# Shaping a minibinder against ComFB

A phenylalanine on one helix of the competence protein ComFB, from Gammaproteobacteria, presented its ring right beside an arginine. This pairing of hydrocarbon and charge marked a mostly helical site, the target for a 92-residue minibinder.

Target sequence: MPMYEEIQNYYEQLVVERIRRLAAEGETPNSDDDYLEDVACVALNQLPARYVRHKVDLVFYMPSEERFQMMNAVEEAVKTAIEYVEQHRGTSRPNTYAG

Starting binder: SEQMRELQRQFEEYERRNPEDAGIVNIILFYLSPEQLFKLLKIFKAIRARRRGRGERGPLSLSEIREALREVSEDEDQIERIMRRIEEFVRQ

In silico complex, binder last:
Amino acid sequence: MPMYEEIQNYYEQLVVERIRRLAAEGETPNSDDDYLEDVACVALNQLPARYVRHKVDLVFYMPSEERFQMMNAVEEAVKTAIEYVEQHRGTSRPNTYAG
Amino acid sequence: SEQMRELQRQFEEYERRNPEDAGIVNIILFYLSPEQLFKLLKIFKAIRARRRGRGERGPLSLSEIREALREVSEDEDQIERIMRRIEEFVRQ
């Protein structure tokens, strides 16, 4: 196994999967890949880092309270991220063409 | 939230009664909504009840899990992602 490729922030998987579900259900304002990636970045920047080595270890060592706290944190972070991207998409953003 | 605490309580109870399913349950937890998860636990309990009538033990089979997921999700791509992750876990 590659040594450094076994380390990851577990929230990355959780956020991507939550966004995929919402987009598939038509619950995002936009389903463009660039939009969804922006949402993912904003969501991840609001979440604490949770680095793990190999996903199997996480399954056996994570207390149930943490599992459900992470689930709730992802739900809230993605919701907030969509609101943030929507607020900055149609307004005068400094980094757009007009900027 | 109260919904999330109730879900946690039901998952903890299920895992206590069916420890061989704990890894699979932990994987699925992060893919589905709370509403889908309540329905899924009901289906898992029904499968376990039928198995007890036949004297069958061991973890839920991949086919049982896939069929249960199809009852709670219409997103076939999501189901395949879940099953792929479960298959990776089972092989380790």
């Amino acid at each position: 196994m590659p040594m450094y490729e076994e380390i990851q922030n577990y929230y990355e998987q959780l956020v991507v999967e939550r966004i995929r579900r919402l987009a598939a259900e038509g619950e995002t304002p936009n389903s463009d890949d660039d939009y969804l990636e922006d949402v993912a970045c904003v969501a991840l920047n609001q979440l604490p880092a949770r680095y793990v080595r190999h996903k199997v270890d996480l399954v056996f060592y994570m207390p149930s309270e943490e599992r459900f706290q992470m689930m709730n944190a992802v739900e809230e972070a993605v919701k907030t991220a969509i609101e943030y991207v929507e607020q900055h998409r149609g307004t005068s953003r400094p980094n757009t063409y007009a900027g | 939230s109260e919904q999330m605490r109730e879900l946690q309580r039901q998952f903890e109870e299920y895992e206590r009664r069916n420890p061989e399913d704990a890894g699979i349950v932990n994987i699925i937890l992060f893919y589905l909504s709370p509403e889908q998860l309540f329905k899924l636990l009901k289906i898992f309990k029904a499968i376990r009840a039928r198995r007890r009538g036949r004297g069958e033990r061991g973890p839920l089979s991949l086919s049982e899990i896939r069929e249960a997921l199809r009852e709670v999700s219409e997103d076939e791509d999501q189901i395949e992602r879940i099953m792929r992750r479960i298959e990776e876990f089972v092989r380790q």

In the starting model, the binder's first helix laid M4, L7, Q8 and F11 against that phenylalanine, F68, while E15 paired with the arginine, R67. The second helix contributed N26, L29, F30 and Y31, and the fifth added R81 and F89. Each variant was built on the current lead and compared with it. All structures were computed, and every effect reflects a prediction model's rating of the interface rather than a measurement.

## 1. N26E/Q78F

N26E/Q78F was predicted to bind far more weakly than the starting design. Binder N26 had hydrogen-bonded to the target's V59 backbone and R67, whereas Q78 had only grazed E17 and R21. The model could not place the variant reliably. Glutamate is longer than asparagine and lacks its donor group, which may have mattered, but the two mutations were not separated.

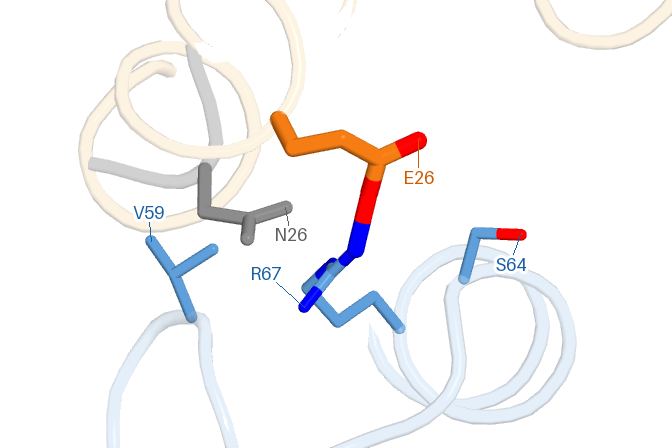
N26E near target V59, S64 and R67, with the old side chain in gray, the new one in orange and target residues in blue. The close-ups each come from a single predicted structure, whose polar contacts are dashed; the discussion ignores those that don't recur across predictions.

## 2. Y31R

Y31R was predicted to impair binding, and the lead stayed as it was. The binder's tyrosine had rested against target E17. Arginine might seem a natural partner for glutamate, yet the variant had no trustworthy pose in which to judge such a pairing. Perhaps the flat ring offered a fit that a flexible, charged chain could not.

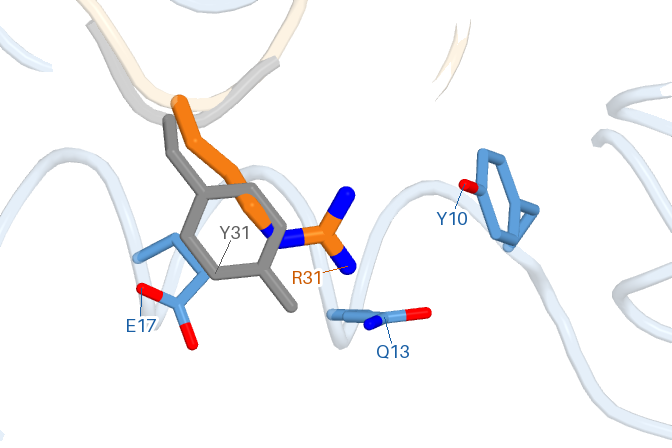
Y31R with target Y10, Q13 and E17.

## 3. L29Y

With L29Y, the binder was predicted to bind more tightly, and this variant became the current lead. Leucine in the second helix had touched target F68 and M71; tyrosine kept M71 and lay against R67 instead of F68. An aromatic face can sit well along an arginine, a plausible source of the gain. Binder F30 also reached M70, although L7 lost touch with F68.

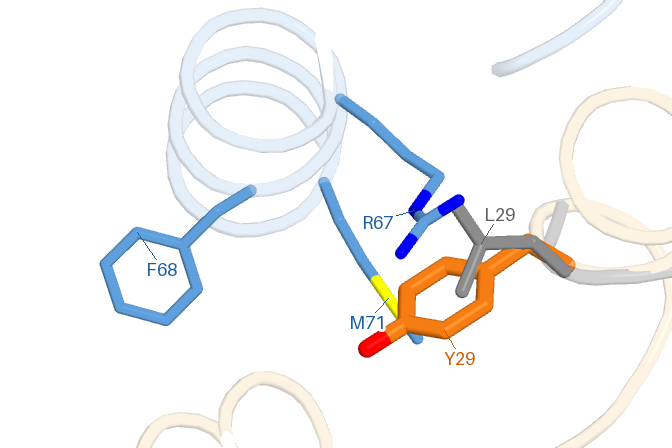
L29Y with target R67, F68 and M71.

## 4. F89R

F89R left predicted binding about the same and was not carried forward. In the fifth helix, phenylalanine had covered target V56 and F60. Arginine retained F60, formed a salt bridge with D57 and hydrogen-bonded to Y61. These polar interactions apparently made up for the lost hydrophobic contact, suggesting that this part of the site accepted more than one chemistry.

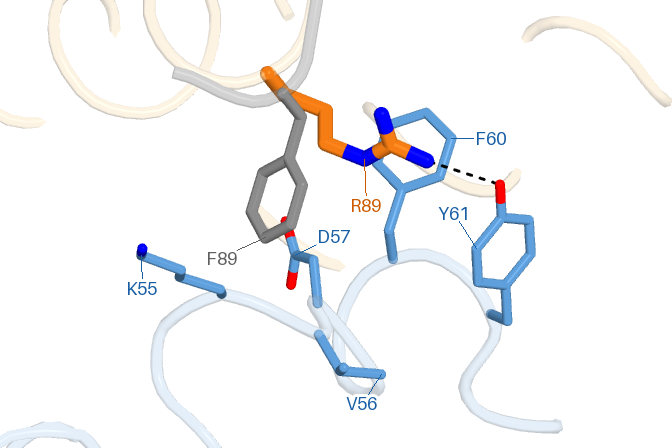
F89R with target K55, V56, D57, F60 and Y61.

## 5. R85E

The charge reversal R85E was predicted to improve binding and joined L29Y in the current lead. Arginine in the fifth helix had hydrogen-bonded to the backbone of target H54, whereas glutamate bonded to Q13. Binder Q92 also came to rest on V56. With target K55 nearby, a negative side chain may have suited the surroundings better than a positive one.

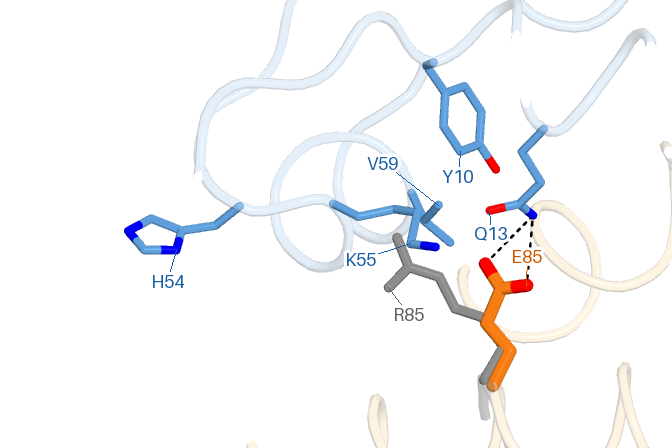
R85E with target Y10, Q13, H54, K55 and V59.

## 6. L37F

By the model, L37F was far less likely to bind, so it was dropped. Leucine in the third helix had only brushed target M71, and phenylalanine found no lasting partner. Meanwhile, binder M4 lost M71, N72 and E75. The bulkier ring may have disturbed how the binder's helices fitted together, with consequences well away from the mutation.

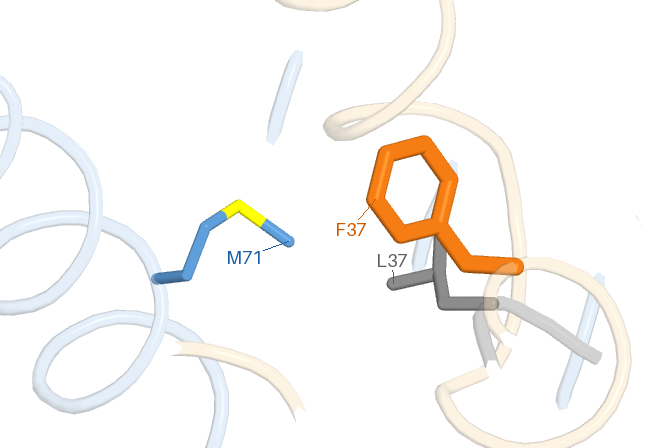
L37F with target M71.

## 7. E15P

E15P was predicted to weaken binding sharply and was set aside. Binder E15 had formed a salt bridge with target R67, while proline made no persistent contact. M4 also shifted from M71, N72 and E75 to F68. Proline both removes the charge and lacks the backbone NH that a helix needs, so distortion of the first helix could have compounded the loss.

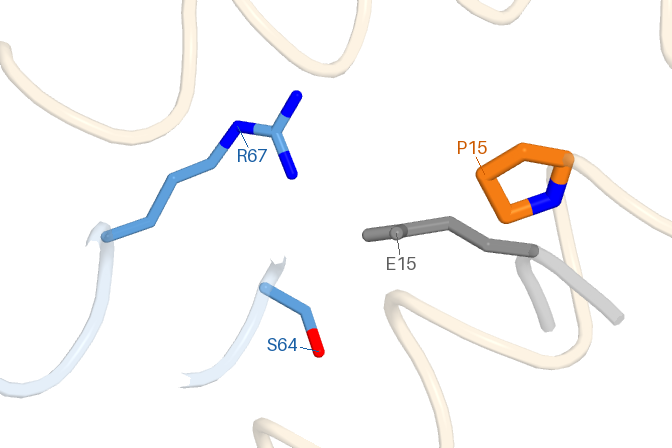
E15P with target S64 and R67.

## 8. F30L

Much weaker binding was predicted for F30L, leaving the lead unchanged. The ring in the second helix had spanned target L14, M62, R67, M70 and M71. Leucine kept L14 and picked up Y10 but gave up the methionines and the arginine. Although still hydrophobic, it apparently failed to compensate for the surface it vacated.

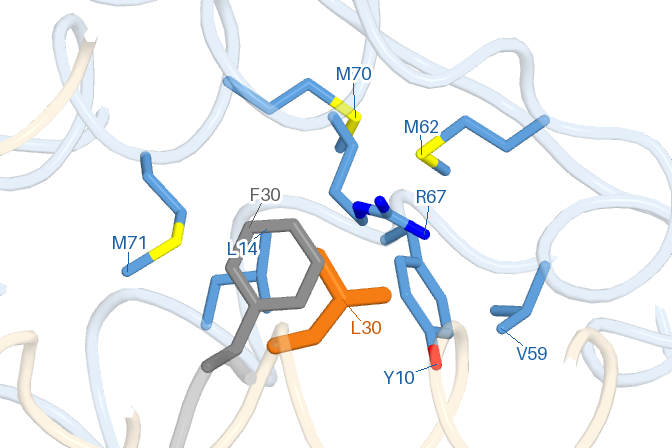
F30L with target Y10, L14, V59, M62, R67, M70 and M71.

## 9. Y31L

Y31L was predicted to bind more weakly and was not kept. Leucine lay against target E17 just as tyrosine had, so that contact alone did not explain the decline. Elsewhere, binder R81 stopped nestling against E17 and Q92 left V56, while E85 gained a salt bridge with K55. Together with Y31R, this suggested a preference for tyrosine's shape or hydroxyl.

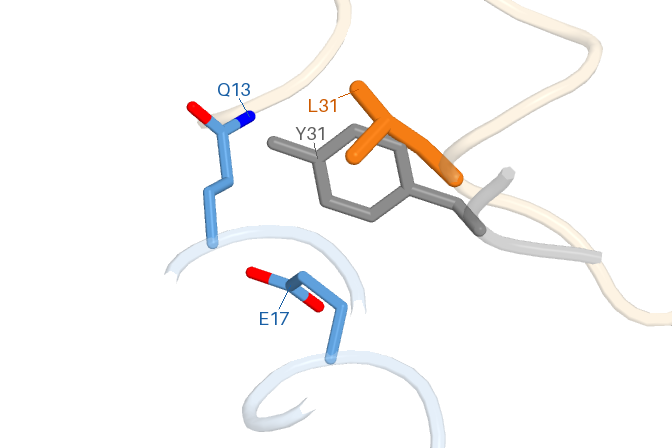
Y31L with target Q13 and E17.

## 10. F30Q

The model made F30Q less likely to bind than the current lead, which stood. Glutamine hydrogen-bonded to target Y10 and Q13 and touched L14, but abandoned M62, R67, M70 and M71. Binder E12 also lost its bond to S64. The penalty was smaller than for leucine, perhaps because the amide could engage the polar groups on this side of the site.

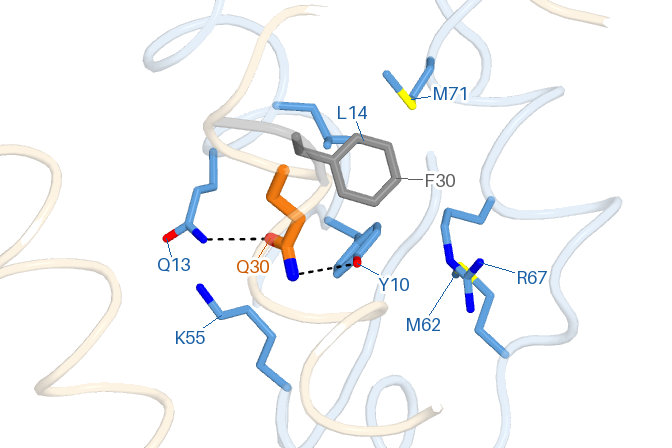
F30Q with target Y10, Q13, L14, K55, M62, R67 and M71.

## 11. L37M/E88R

L37M/E88R was predicted to impair binding, and neither mutation was retained. Methionine lost the faint contact that binder L37 had made with target M71. In the fifth helix, E88 had skimmed V56, and its replacement put a positive charge near target K55. Repulsion was a plausible cost, even with a new salt bridge from binder E85 to K55, but either mutation could have been responsible.

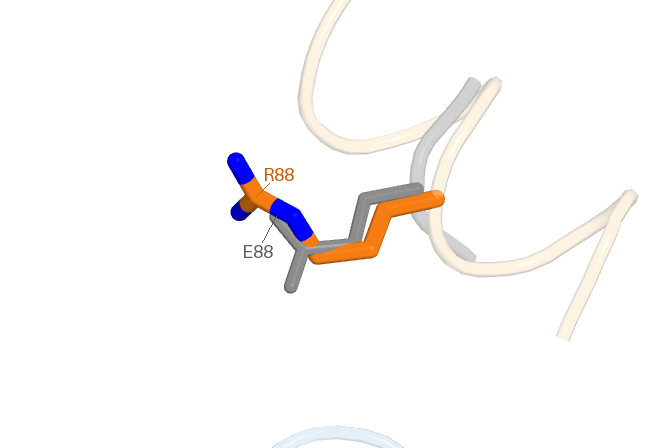
E88R, with no target residue near enough to be drawn.

## 12. V25H/F30V

V25H/F30V was predicted to bind more tightly and took over as the current lead. Binder H25, like the valine before it, made only glancing contact with target R67. V30 left the methionines and R67, settling against Q13, L14 and E17. In the first helix, M4, L7 and F11 all regained contact with F68.

A large ring at position 30 was therefore not essential in this setting. The compact, branched valine may have let the binder seat differently, in a way that leucine and glutamine had not. Neither mutation was tested alone, however, so the credit belonged to the pair.

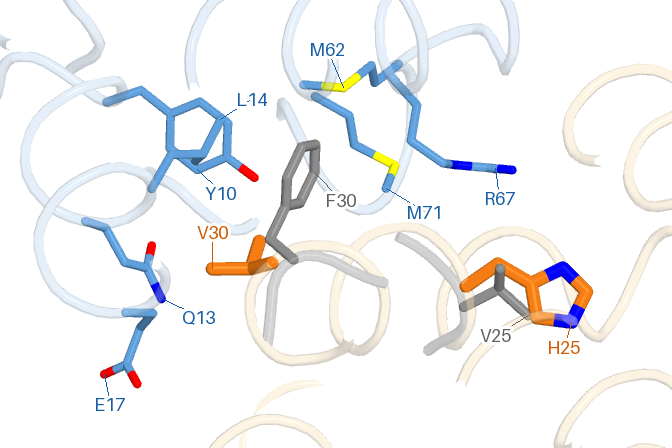
F30V and V25H with target Y10, Q13, L14, E17, M62, R67 and M71.

## 13. E20Q/G23A

For E20Q/G23A, the prediction was a large loss of binding, and the lead was kept. Position 20 of the second helix had no regular target partner before or after. G23 had lain just within reach of target V59, and alanine met F60. Binder L7 and F11 lost F68, and M4 lost M71. Even an added methyl might have tilted the binder, though E20Q could also have contributed.

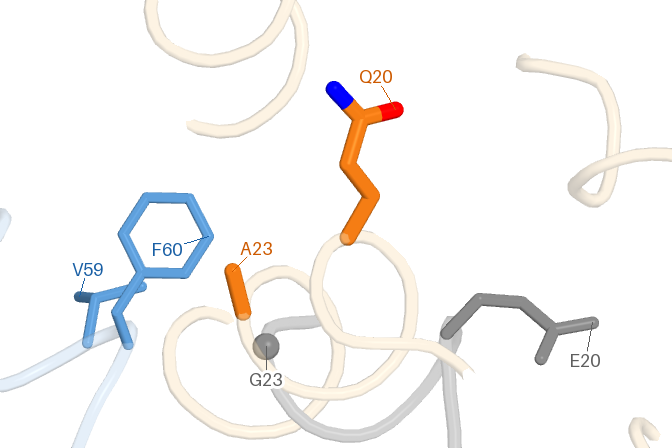
G23A and E20Q with target V59 and F60.

## 14. F89P

F89P was less likely to bind, by the model, and was discarded. Binder F89 had covered target V56, V59 and F60, whereas proline held none of them. N26 and I27 also lost V59, with N26 bonding to Y10 and the L58 backbone instead. Unlike arginine earlier, proline supplied no replacement contacts of its own, and it may have disrupted the end of the fifth helix.

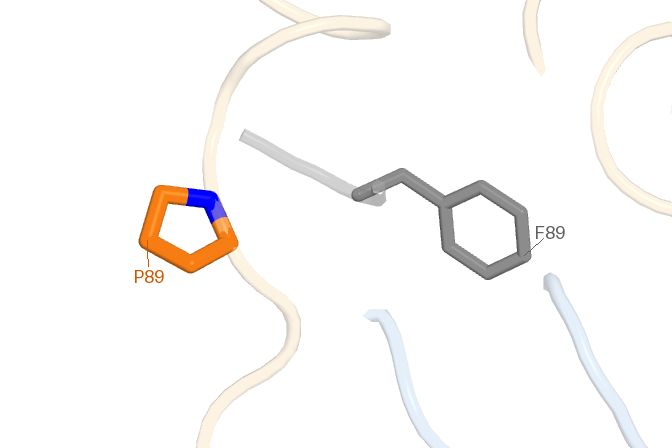
F89P, with the old binder superimposed on the new pose and no target residue close enough to show.

## 15. F11K

F11K was predicted to impair binding severely, so phenylalanine stayed. Binder F11 had met target F68 ring to ring, and with lysine the model found no dependable arrangement of the complex. The mutation probably removed a valuable hydrophobic contact, and it may also have brought a positive charge uncomfortably close to R67.

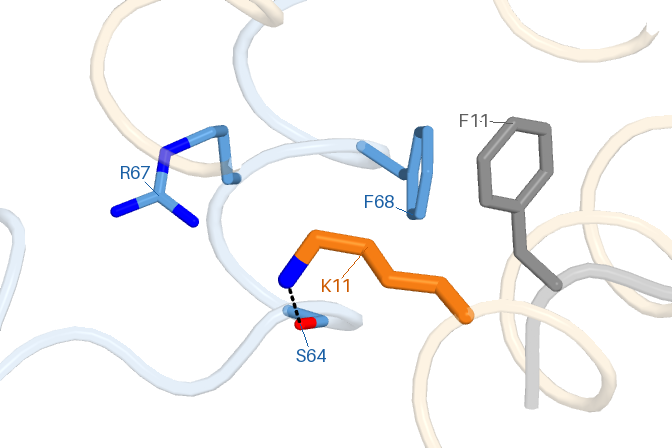
F11K with target S64, R67 and F68.

## 16. Y29L/F89Y

Y29L/F89Y was predicted to bind much more weakly and did not replace the lead. By this stage, binder Y29 had hydrogen-bonded to target Y10 and touched L14, R67 and M71. Leucine gave up Y10 and L14 and returned to F68. Y89 kept V59 and F60 but lost V56, while N26 lost its bond to the M62 backbone. The decline agreed with the earlier benefit of L29Y, although the share due to F89Y remained unknown.

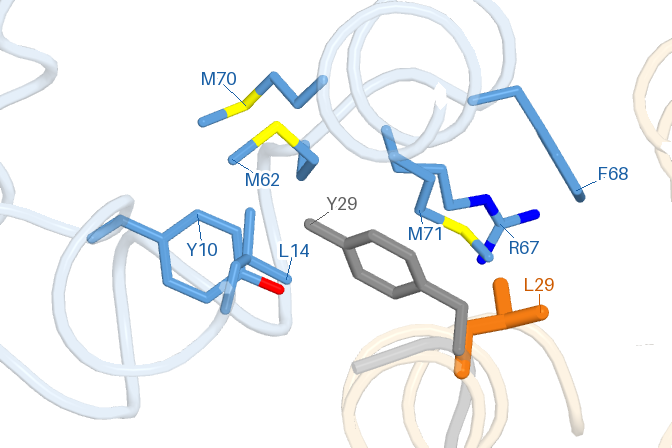
Y29L with target Y10, L14, M62, R67, F68, M70 and M71.

## 17. E15W/G23K

The model rated E15W/G23K far less likely to bind, and it was not adopted. Tryptophan traded the binder's salt bridge with target R67 for contact with S64. Lysine pressed against V59 and F60, where glycine had taken up little room. F11 lost F68, and the bonds from N26 to the M62 backbone and Y29 to Y10 disappeared. Lost charge pairing, crowding or both could have explained the result.

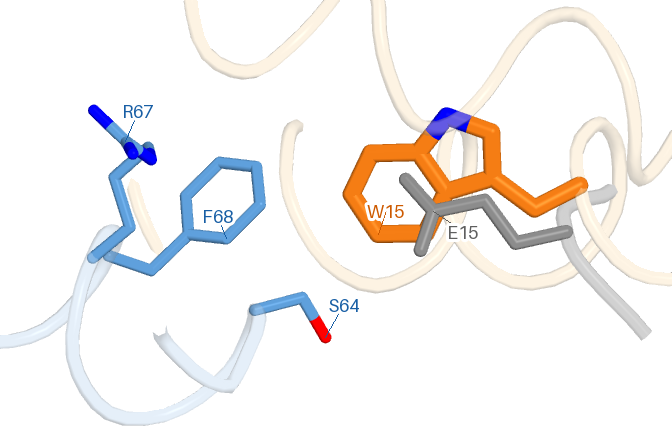
E15W with target S64, R67 and F68.

## What ComFB wants from a binder

The best design was variant 12, carrying V25H/L29Y/F30V/R85E. It had a confidently modelled interface and was predicted to bind far more tightly than the start.

Final binder: SEQMRELQRQFEEYERRNPEDAGIHNIIYVYLSPEQLFKLLKIFKAIRARRRGRGERGPLSLSEIREALREVSEDEDQIERIMREIEEFVRQ

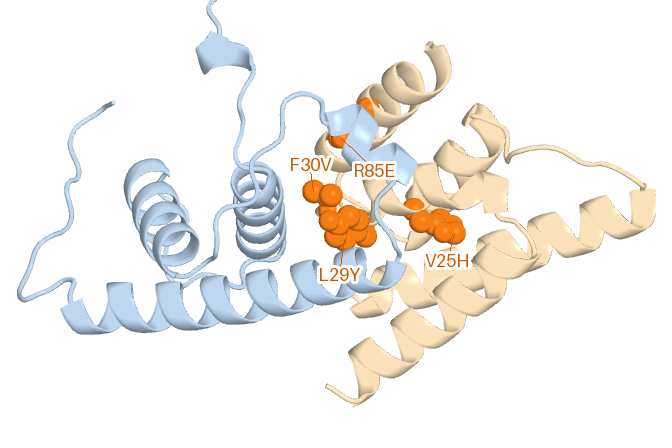
The final complex, with the target in pale blue, the binder in pale orange and side chains that differ from the start as orange spheres.

On the first helix, the predictions favored hydrophobic cover for target F68, including an aromatic ring at binder position 11, and glutamate at 15 to pair with R67. On the second, they favored tyrosine at 29, reaching Y10, L14, R67 and M71, and tyrosine at 31, beside Q13 and E17. N26 supplied an amide for the V59 and M62 backbones, though it was never changed alone. Position 30 accommodated phenylalanine and did best as valine together with H25.

On the fifth helix, the model preferred glutamate to arginine at 85, near target Q13 and K55. Position 89 could use either phenylalanine against V56, V59 and F60, or arginine reaching D57 and Y61.

The predictions argued against proline at 15 or 89, lysine at 11, arginine or leucine at 31, leucine or glutamine at 30, and phenylalanine at 37. Enlarging G23 and placing arginine at 88 also looked unfavorable, but that evidence came only from paired mutations.